Designing a nanobody against a flavodoxin-like protein

The target is a flavodoxin-like domain-containing protein from Actinomycetota, and the sequence here may be just one domain of it. The site combines a helix rich in glutamate with neighbouring loops and a short helical stretch bearing lysine.

Target sequence: MKGMVVYKSWWGSCKRIAEAIAEGLMETGHEVRLVAVEEAGKPDPSLDFVVIGAATRWPGAWPKIKRYAKRFTKKSFAGKPFATFSTGGSVNTDEPLTQASEVLYELLEARGLVALAPPFKAAIEGYKPPGKGEDRGTLPDSELTRAREFGRELGRKLSIGKPYST

Starting nanobody: QVKLQQSGGGLVQPGGSLRLSCAASESIREILRMGWYRQAPGNQRELVATIGLSGKKRYADSVKGRFTISRDNAKNTVYLQMNNLEPGDTAVYYCNLLAEIAEDYYLNYWGQGTQVTVSS

Computed backbone of the complex, before any changes:
Amino acid sequence: MKGMVVYKSWWGSCKRIAEAIAEGLMETGHEVRLVAVEEAGKPDPSLDFVVIGAATRWPGAWPKIKRYAKRFTKKSFAGKPFATFSTGGSVNTDEPLTQASEVLYELLEARGLVALAPPFKAAIEGYKPPGKGEDRGTLPDSELTRAREFGRELGRKLSIGKPYST
Amino acid sequence: QVKLQQSGGGLVQPGGSLRLSCAASESIREILRMGWYRQAPGNQRELVATIGLSGKKRYADSVKGRFTISRDNAKNTVYLQMNNLEPGDTAVYYCNLLAEIAEDYYLNYWGQGTQVTVSS
Repeated sequence: MKGMVVYKSWWGSCKRIAEAIAEGLMETGHEVRLVAVEEAGKPDPSLDFVVIGAATRWPGAWPKIKRYAKRFTKKSFAGKPFATFSTGGSVNTDEPLTQASEVLYELLEARGLVALAPPFKAAIEGYKPPGKGEDRGTLPDSELTRAREFGRELGRKLSIGKPYST
Repeated sequence: QVKLQQSGGGLVQPGGSLRLSCAASESIREILRMGWYRQAPGNQRELVATIGLSGKKRYADSVKGRFTISRDNAKNTVYLQMNNLEPGDTAVYYCNLLAEIAEDYYLNYWGQGTQVTVSS
């Protein structure tokens, strides 16, 4: 199948997760366009599937990737499979921030796309926001391994065909 | 500040029914998703059911066919109808809202939990 992996990254960690997911998809026989949201252009109606993700910012706003998700119109994209992903410094904490992947998931589903999986959430270790000692954190190699396997799992589900409902 | 008011738990015999409800106490810009999770002692919190912005419902396999999620948009309230309850359904049940509280600002809200006990 032909699809895209589109991402918004601030420091590179979300881009690395997007690359790993795309690799997993390609390993299962799919053609994938990996692109930063700034370079993506209009959503292409000829795509068979969409994977979209972003780094989760504190205090949790993602206007560019959110606006891009809203450009997937029901008329052109209803019934097409999708998945979402995010990176975040709070994923494994007691009080996690709302992840970009969760918001993107609900936005695309409301536009009639069909989810392949729950949102994928990669944990950033050691993140500190601006004004709190500022640290971009580190993306563990185990998260990249998980992301590649997520991509392979998406690819296997795509190969089963139409029954994405239920 | 948004607060969740849960109700409807309790003690029931196997085969019985309960209805859980959870209402948001203040105005919200938009609720993207409402859901129910549960946690039994010694276990991780697990998904039970969700209902999204489009009205699409999802269920854990263990409850499919027995539980029904619904929402009342006018009251910002989510319900879980639990039928044919089994001892394995014994847990603390938590409601969850994914809500937009200001333009482009999203938070997950969790209820305090409601005990459901199914005893033989």

Residues are numbered sequentially along each chain, without an antibody numbering scheme. Every structure and binding effect here is computed, not measured. Each candidate is compared with the parent sequence, the best design up to that point. Swaps are always in the binder, and target residues are marked as such.

Q: What does Tyr105Asn do in CDR3?

A: It is predicted to weaken binding. The tyrosine rests against target Pro59 and Gly60, whereas asparagine only brushes target Pro59 and Lys66. The shorter side chain probably covers too little of this loop.

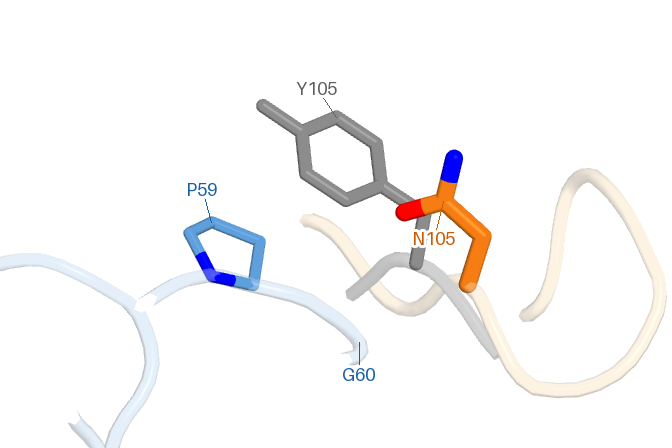
Tyr105Asn beside target Pro59 and Gly60, with the old side chain gray, the new one orange and the target blue. The close-ups each come from a single predicted structure, whose polar contacts are dashed; a bond that most other predictions lack is treated as absent in the text.

Q: How do Tyr105Asp, Leu107Phe and Asn108Asp fare together in CDR3?

A: Predicted affinity decreases sharply. Phe107 gains contact with target Pro59, but position 105 loses its packing. Asp108 still hydrogen-bonds to target Thr98 but not to Glu102, and binder Arg33 loses its salt bridge to target Glu106. Added negative charge may suit this acidic area poorly, though no single swap can be blamed.

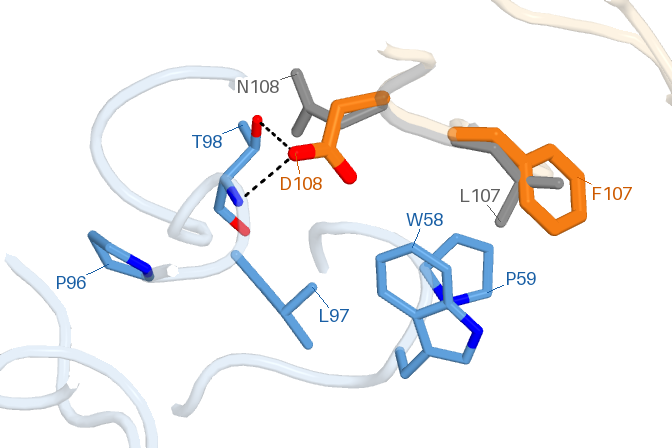
Asn108Asp and Leu107Phe near target Pro59, Pro96 and Thr98, with the old binder laid onto the new pose.

Q: What about Asp104Tyr, in the same loop?

A: The candidate ranks far worse. Aspartate only skims the target, while tyrosine lies against target Pro63, Lys66 and Arg67 and hydrogen-bonds to the latter two. These extra contacts do not explain the drop. Possibly a negative charge matters more than bulk beside these basic residues.

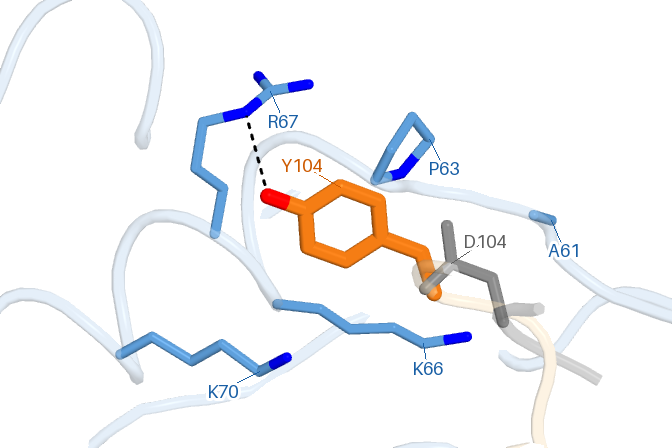
Asp104Tyr with target Pro63, Lys66 and Arg67.

Q: What follows from combining Ala102Glu, Leu107Pro and Asn108Gln in CDR3?

A: Predicted affinity increases, and this becomes the parent sequence. Position 102 has no lasting contact before or after, and Pro107 stays at the fringe. Gln108 keeps the side-chain hydrogen bonds to target Thr98 and Glu102. Elsewhere, binder Arg58 and Lys64 gain hydrogen bonds to target Ser165, while binder Arg33 loses its bridge to target Glu106 and binder Leu98 leaves target Val103. Proline might steady the loop, but the credit belongs to the set.

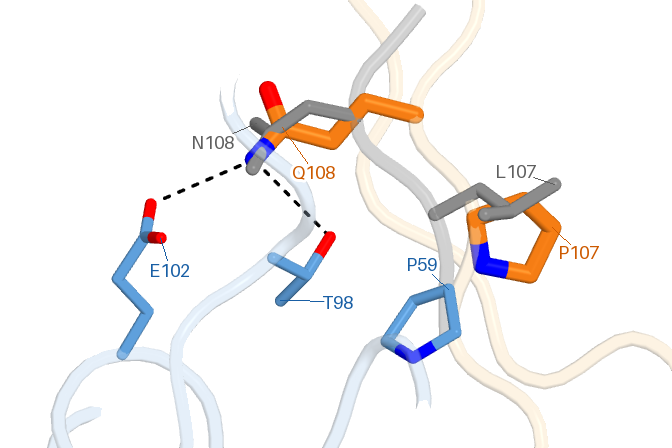
Asn108Gln and Leu107Pro near target Pro59, Thr98 and Glu102.

Q: How does Leu32Lys play out in CDR1?

A: It is predicted to impair binding severely. Leucine sits against target Val103 and Glu106, but lysine hardly reaches Glu106, and the binder shifts position. Lysine might seem a natural partner for glutamate, yet this spot appears to need nonpolar packing against the helix.

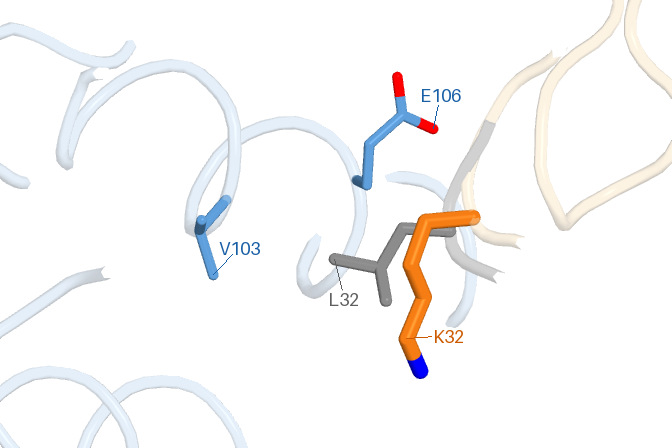
Leu32Lys with target Val103 and Glu106.

Q: What happens with Tyr105Arg in CDR3?

A: Predicted affinity is essentially unchanged, so the parent sequence stays. Arginine gives up the packing against target Pro59 and just grazes target Trp58. That packing is evidently dispensable here. A long side chain may substitute where short asparagine did not, though the contacts do not show how.

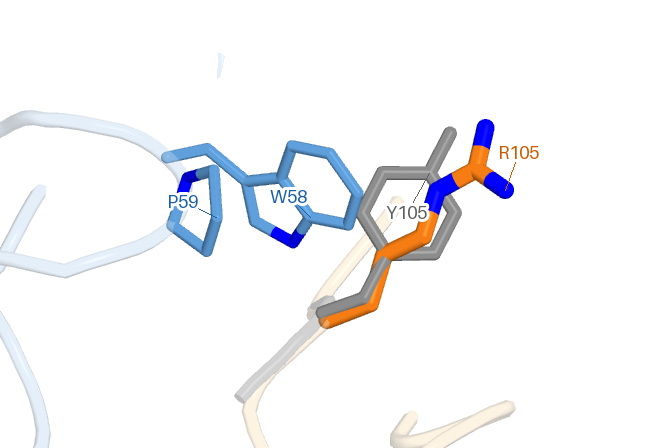
Tyr105Arg near target Trp58 and Pro59.

Q: Does Tyr59Asn in CDR2 change anything?

A: It ranks about level and is not kept. Both side chains have only glancing contact with target Thr166. Binder Lys64 loses its hydrogen bond to target Ser165, suggesting that this peripheral bond contributes little.

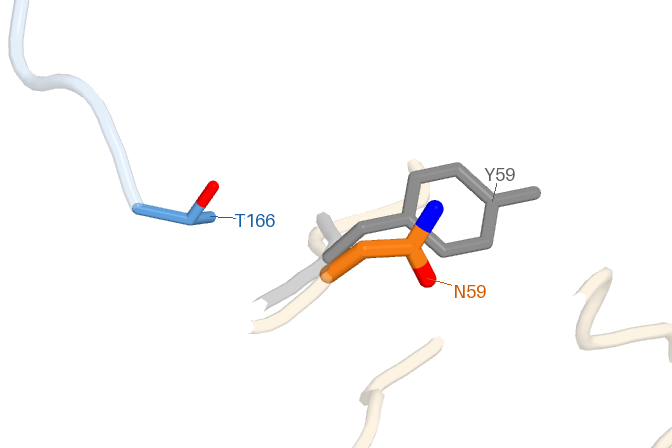
Tyr59Asn beside target Thr166.

Q: What is the effect of Asp104Pro in CDR3?

A: This swap is predicted to weaken binding. In the current parent sequence, Asp104 forms a salt bridge with target Lys66. Proline trades it for packing and a backbone hydrogen bond with target Trp58, and the binder's Lys64 bond is lost again. As with tyrosine, new contacts seem not to repay the missing charge.

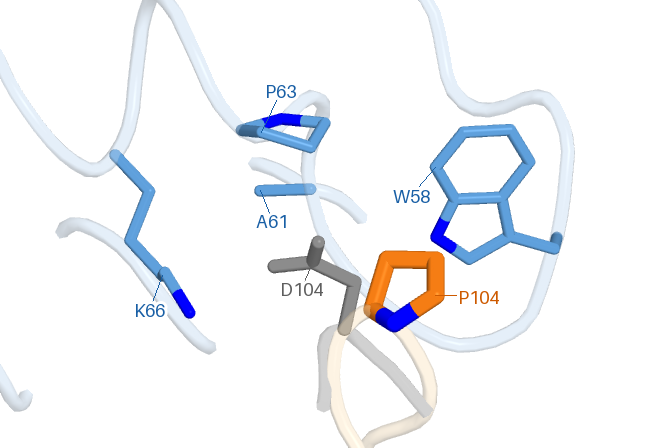
Asp104Pro with target Trp58, Pro63 and Lys66.

Q: And Pro107Tyr, further along CDR3?

A: Predicted affinity falls steeply. Proline is only lightly in touch with target Pro59 and Thr98, while tyrosine presses against Pro59. Binder Gln108 gains a backbone hydrogen bond to target Thr98, but binder Tyr106 loses its own, and both bonds to target Ser165 disappear. The ring may disturb how the loop sits.

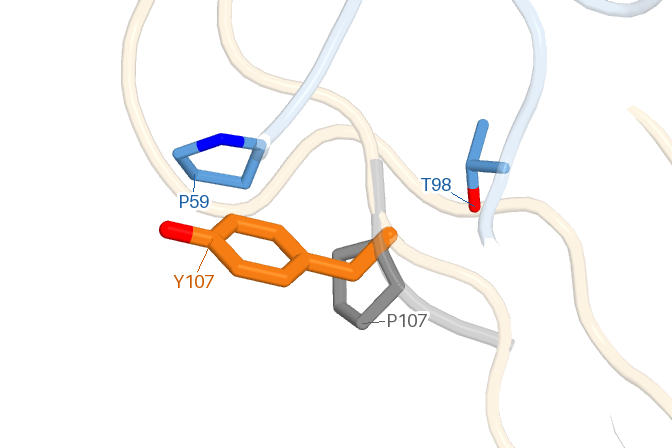
Pro107Tyr near target Pro59 and Thr98.

Q: What does Tyr106Phe do in CDR3?

A: Predicted binding holds about steady, and the parent sequence is retained. Removing the hydroxyl costs a hydrogen bond to target Lys66. The ring still nestles against target Gly60, Lys66 and Val103, and the backbone bonds to target Pro59 and Thr98 survive. The hydroxyl therefore looks optional.

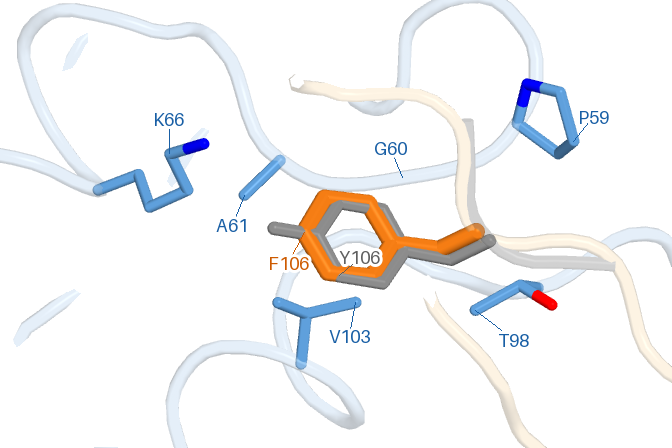
Tyr106Phe among target Pro59, Gly60, Lys66, Thr98 and Val103.

Q: How does Leu32Ile fare in CDR1?

A: It is predicted to strengthen binding and is carried forward. Isoleucine stays against target Glu106 but lets go of Val103. Meanwhile binder Leu53 gains packing with target Glu106 and Leu107, and binder Lys64 loses its bond to target Ser165. The differently branched, still nonpolar side chain may let CDR2 settle closer to the helix.

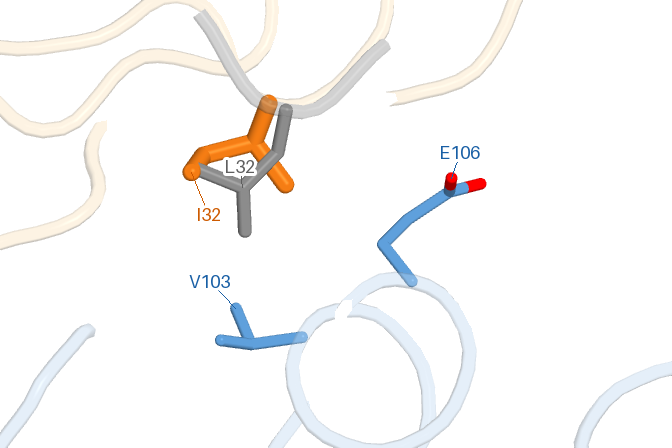
Leu32Ile with target Val103 and Glu106.

Q: What comes of Glu30Arg, also in CDR1?

A: The candidate ranks better and becomes the parent sequence. Glutamate has no persistent contact, and arginine merely brushes target Leu107. Binder Lys56 now meets target Thr166, and framework Trp110 meets target Glu95. With no new salt bridge to explain the gain, a better overall charge match to the acidic site is a plausible reason.

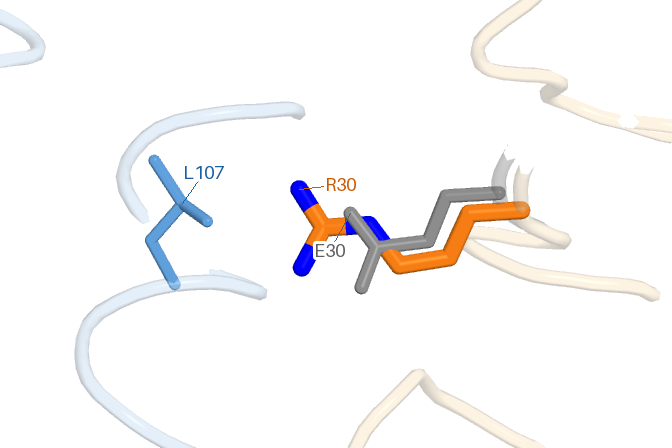
Glu30Arg near target Leu107.

Q: What about Leu53Ile in CDR2?

A: Predicted affinity decreases. Leucine lies across target Glu106, Leu107 and Ala110, and its backbone hydrogen-bonds to Glu106. Isoleucine loses that bond and the Leu107 contact. Binder Ser54 also leaves target Glu109 and Ala110, and binder Lys56 leaves target Thr166. Shape appears to matter here, since even an isomer loosens the loop's fit.

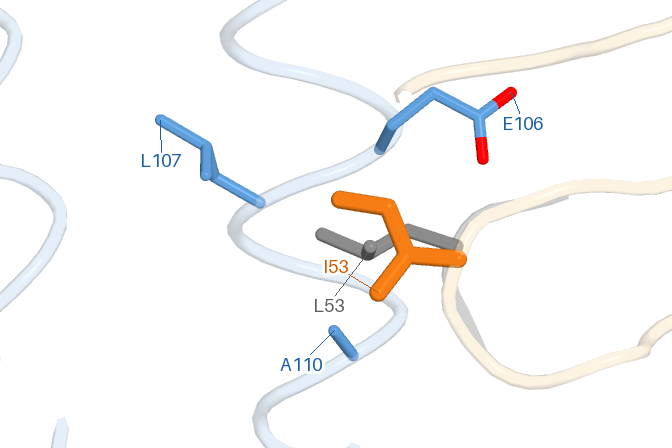
Leu53Ile with target Glu106, Leu107 and Ala110.

Q: How do Gly52Ser and Leu53Phe in CDR2 combine with Tyr106Phe in CDR3?

A: Together they are predicted to weaken binding greatly. Ser52, like glycine, makes only faint contact, but Phe53 loses leucine's whole hold on the helix. Binder Ser54 and Lys56 lose contacts too, and new salt bridges elsewhere do not compensate. Phe106 keeps its packing and was neutral alone in an earlier parent sequence, so suspicion falls on the CDR2 pair.

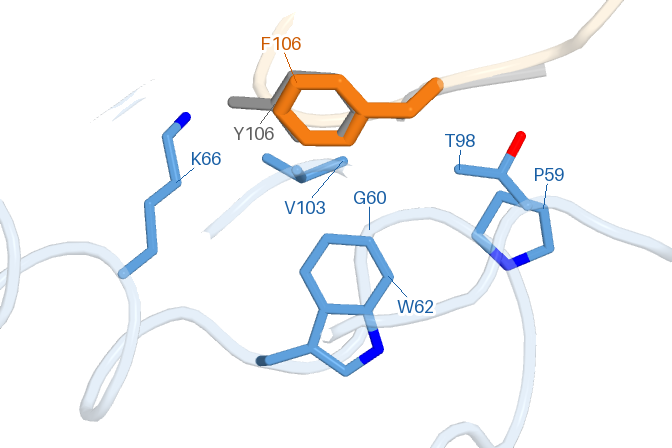
Tyr106Phe among target Gly60, Trp62, Lys66, Thr98 and Val103.

Q: What does Arg58Leu do in CDR2?

A: It ranks much worse. Arginine forms a salt bridge with target Glu109, hydrogen-bonds to target Tyr105 and leans on target Tyr164. Leucine retains only a trace of contact with that Tyr105, and framework Arg45 loses its salt bridge to target Glu95. Binder Ser54 gains a hydrogen bond to target Glu109, but this apparently cannot replace arginine's reach and charge.

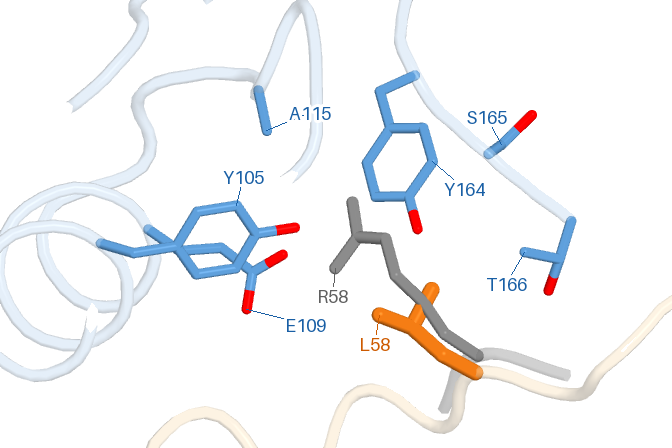
Arg58Leu with target Tyr105, Glu109 and Tyr164.

Q: What happens with Arg33Lys in CDR1, Gly52His in CDR2 and Pro107Asn in CDR3?

A: The trio ranks far worse, and the binder cannot be placed reliably. In the parent sequence, Arg33 pairs with target Glu102, Gly52 lies near target Glu106, and Pro107 skims target Thr98. Without a dependable structure, the new contacts are unknown and the cause cannot be assigned.

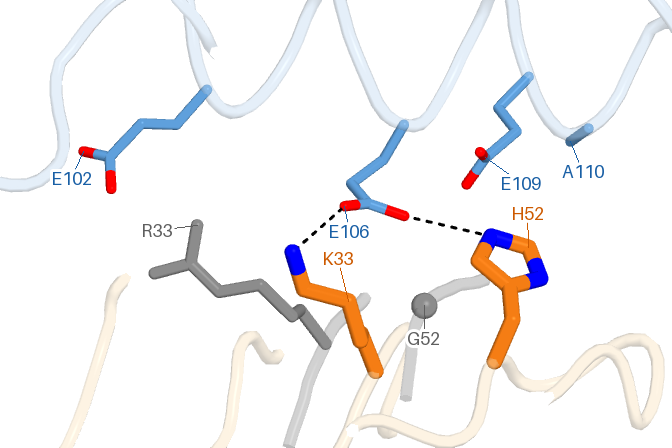
Arg33Lys and Gly52His near target Glu102, Glu106, Glu109 and Ala110.

Q: How does Gly52Tyr fare alone in CDR2?

A: Predicted affinity drops heavily, again with no trustworthy binding position. Glycine sits near target Glu106 without a side chain, so a large ring may crowd the helix or distort the loop. This would also fit the poor rankings of the combinations containing serine or histidine here.

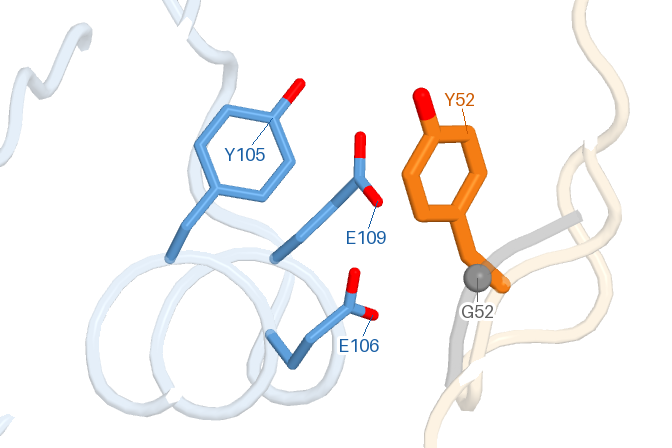
Gly52Tyr near target Tyr105, Glu106 and Glu109.

The best design overall is the Glu30Arg candidate, which also carries Leu32Ile, Ala102Glu, Leu107Pro and Asn108Gln. It ranks far better than the starting nanobody, and its interface is predicted with confidence.

Final sequence: QVKLQQSGGGLVQPGGSLRLSCAASESIRRIIRMGWYRQAPGNQRELVATIGLSGKKRYADSVKGRFTISRDNAKNTVYLQMNNLEPGDTAVYYCNLLAEIEEDYYPQYWGQGTQVTVSS

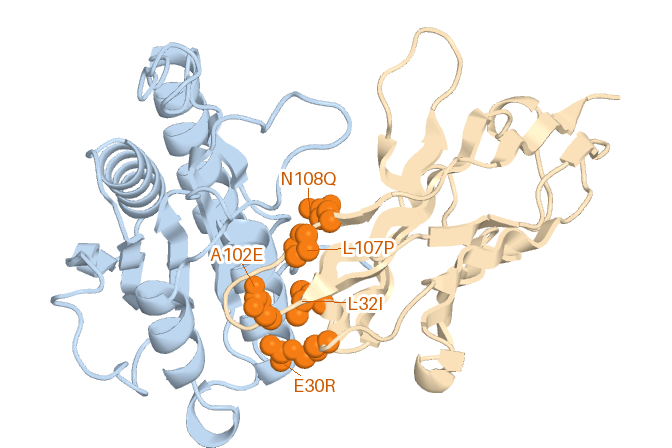
The final complex, with the target pale blue, the binder pale orange and side chains that differ from the start as orange spheres.

Along the target's acidic helix, the predictions favor positive charge around closely fitted nonpolar side chains. Binder Arg58 pairs with target Glu109, binder Arg33 with target Glu102, and framework Arg45 with target Glu95 in the adjoining loop, although only Arg58 was swapped alone. Arginine is also preferred to glutamate at binder position 30. Against target Glu106, the preferred residues are isoleucine at binder position 32 and leucine at 53, with glycine at 52.

In CDR3, the predictions favor aspartate at 104 facing target Lys66, and tyrosine or phenylalanine at 106 against target Trp62, Lys66 and Val103. Position 105 accepts tyrosine or arginine. Pro107 and Gln108, the latter hydrogen-bonded to target Thr98, are supported as part of a set.

They argue against bulk at binder positions 52 and 107, lysine at 32, a short polar residue at 105, reshaping Leu53, and removing the charge at 58 or 104, even when the replacement makes new contacts.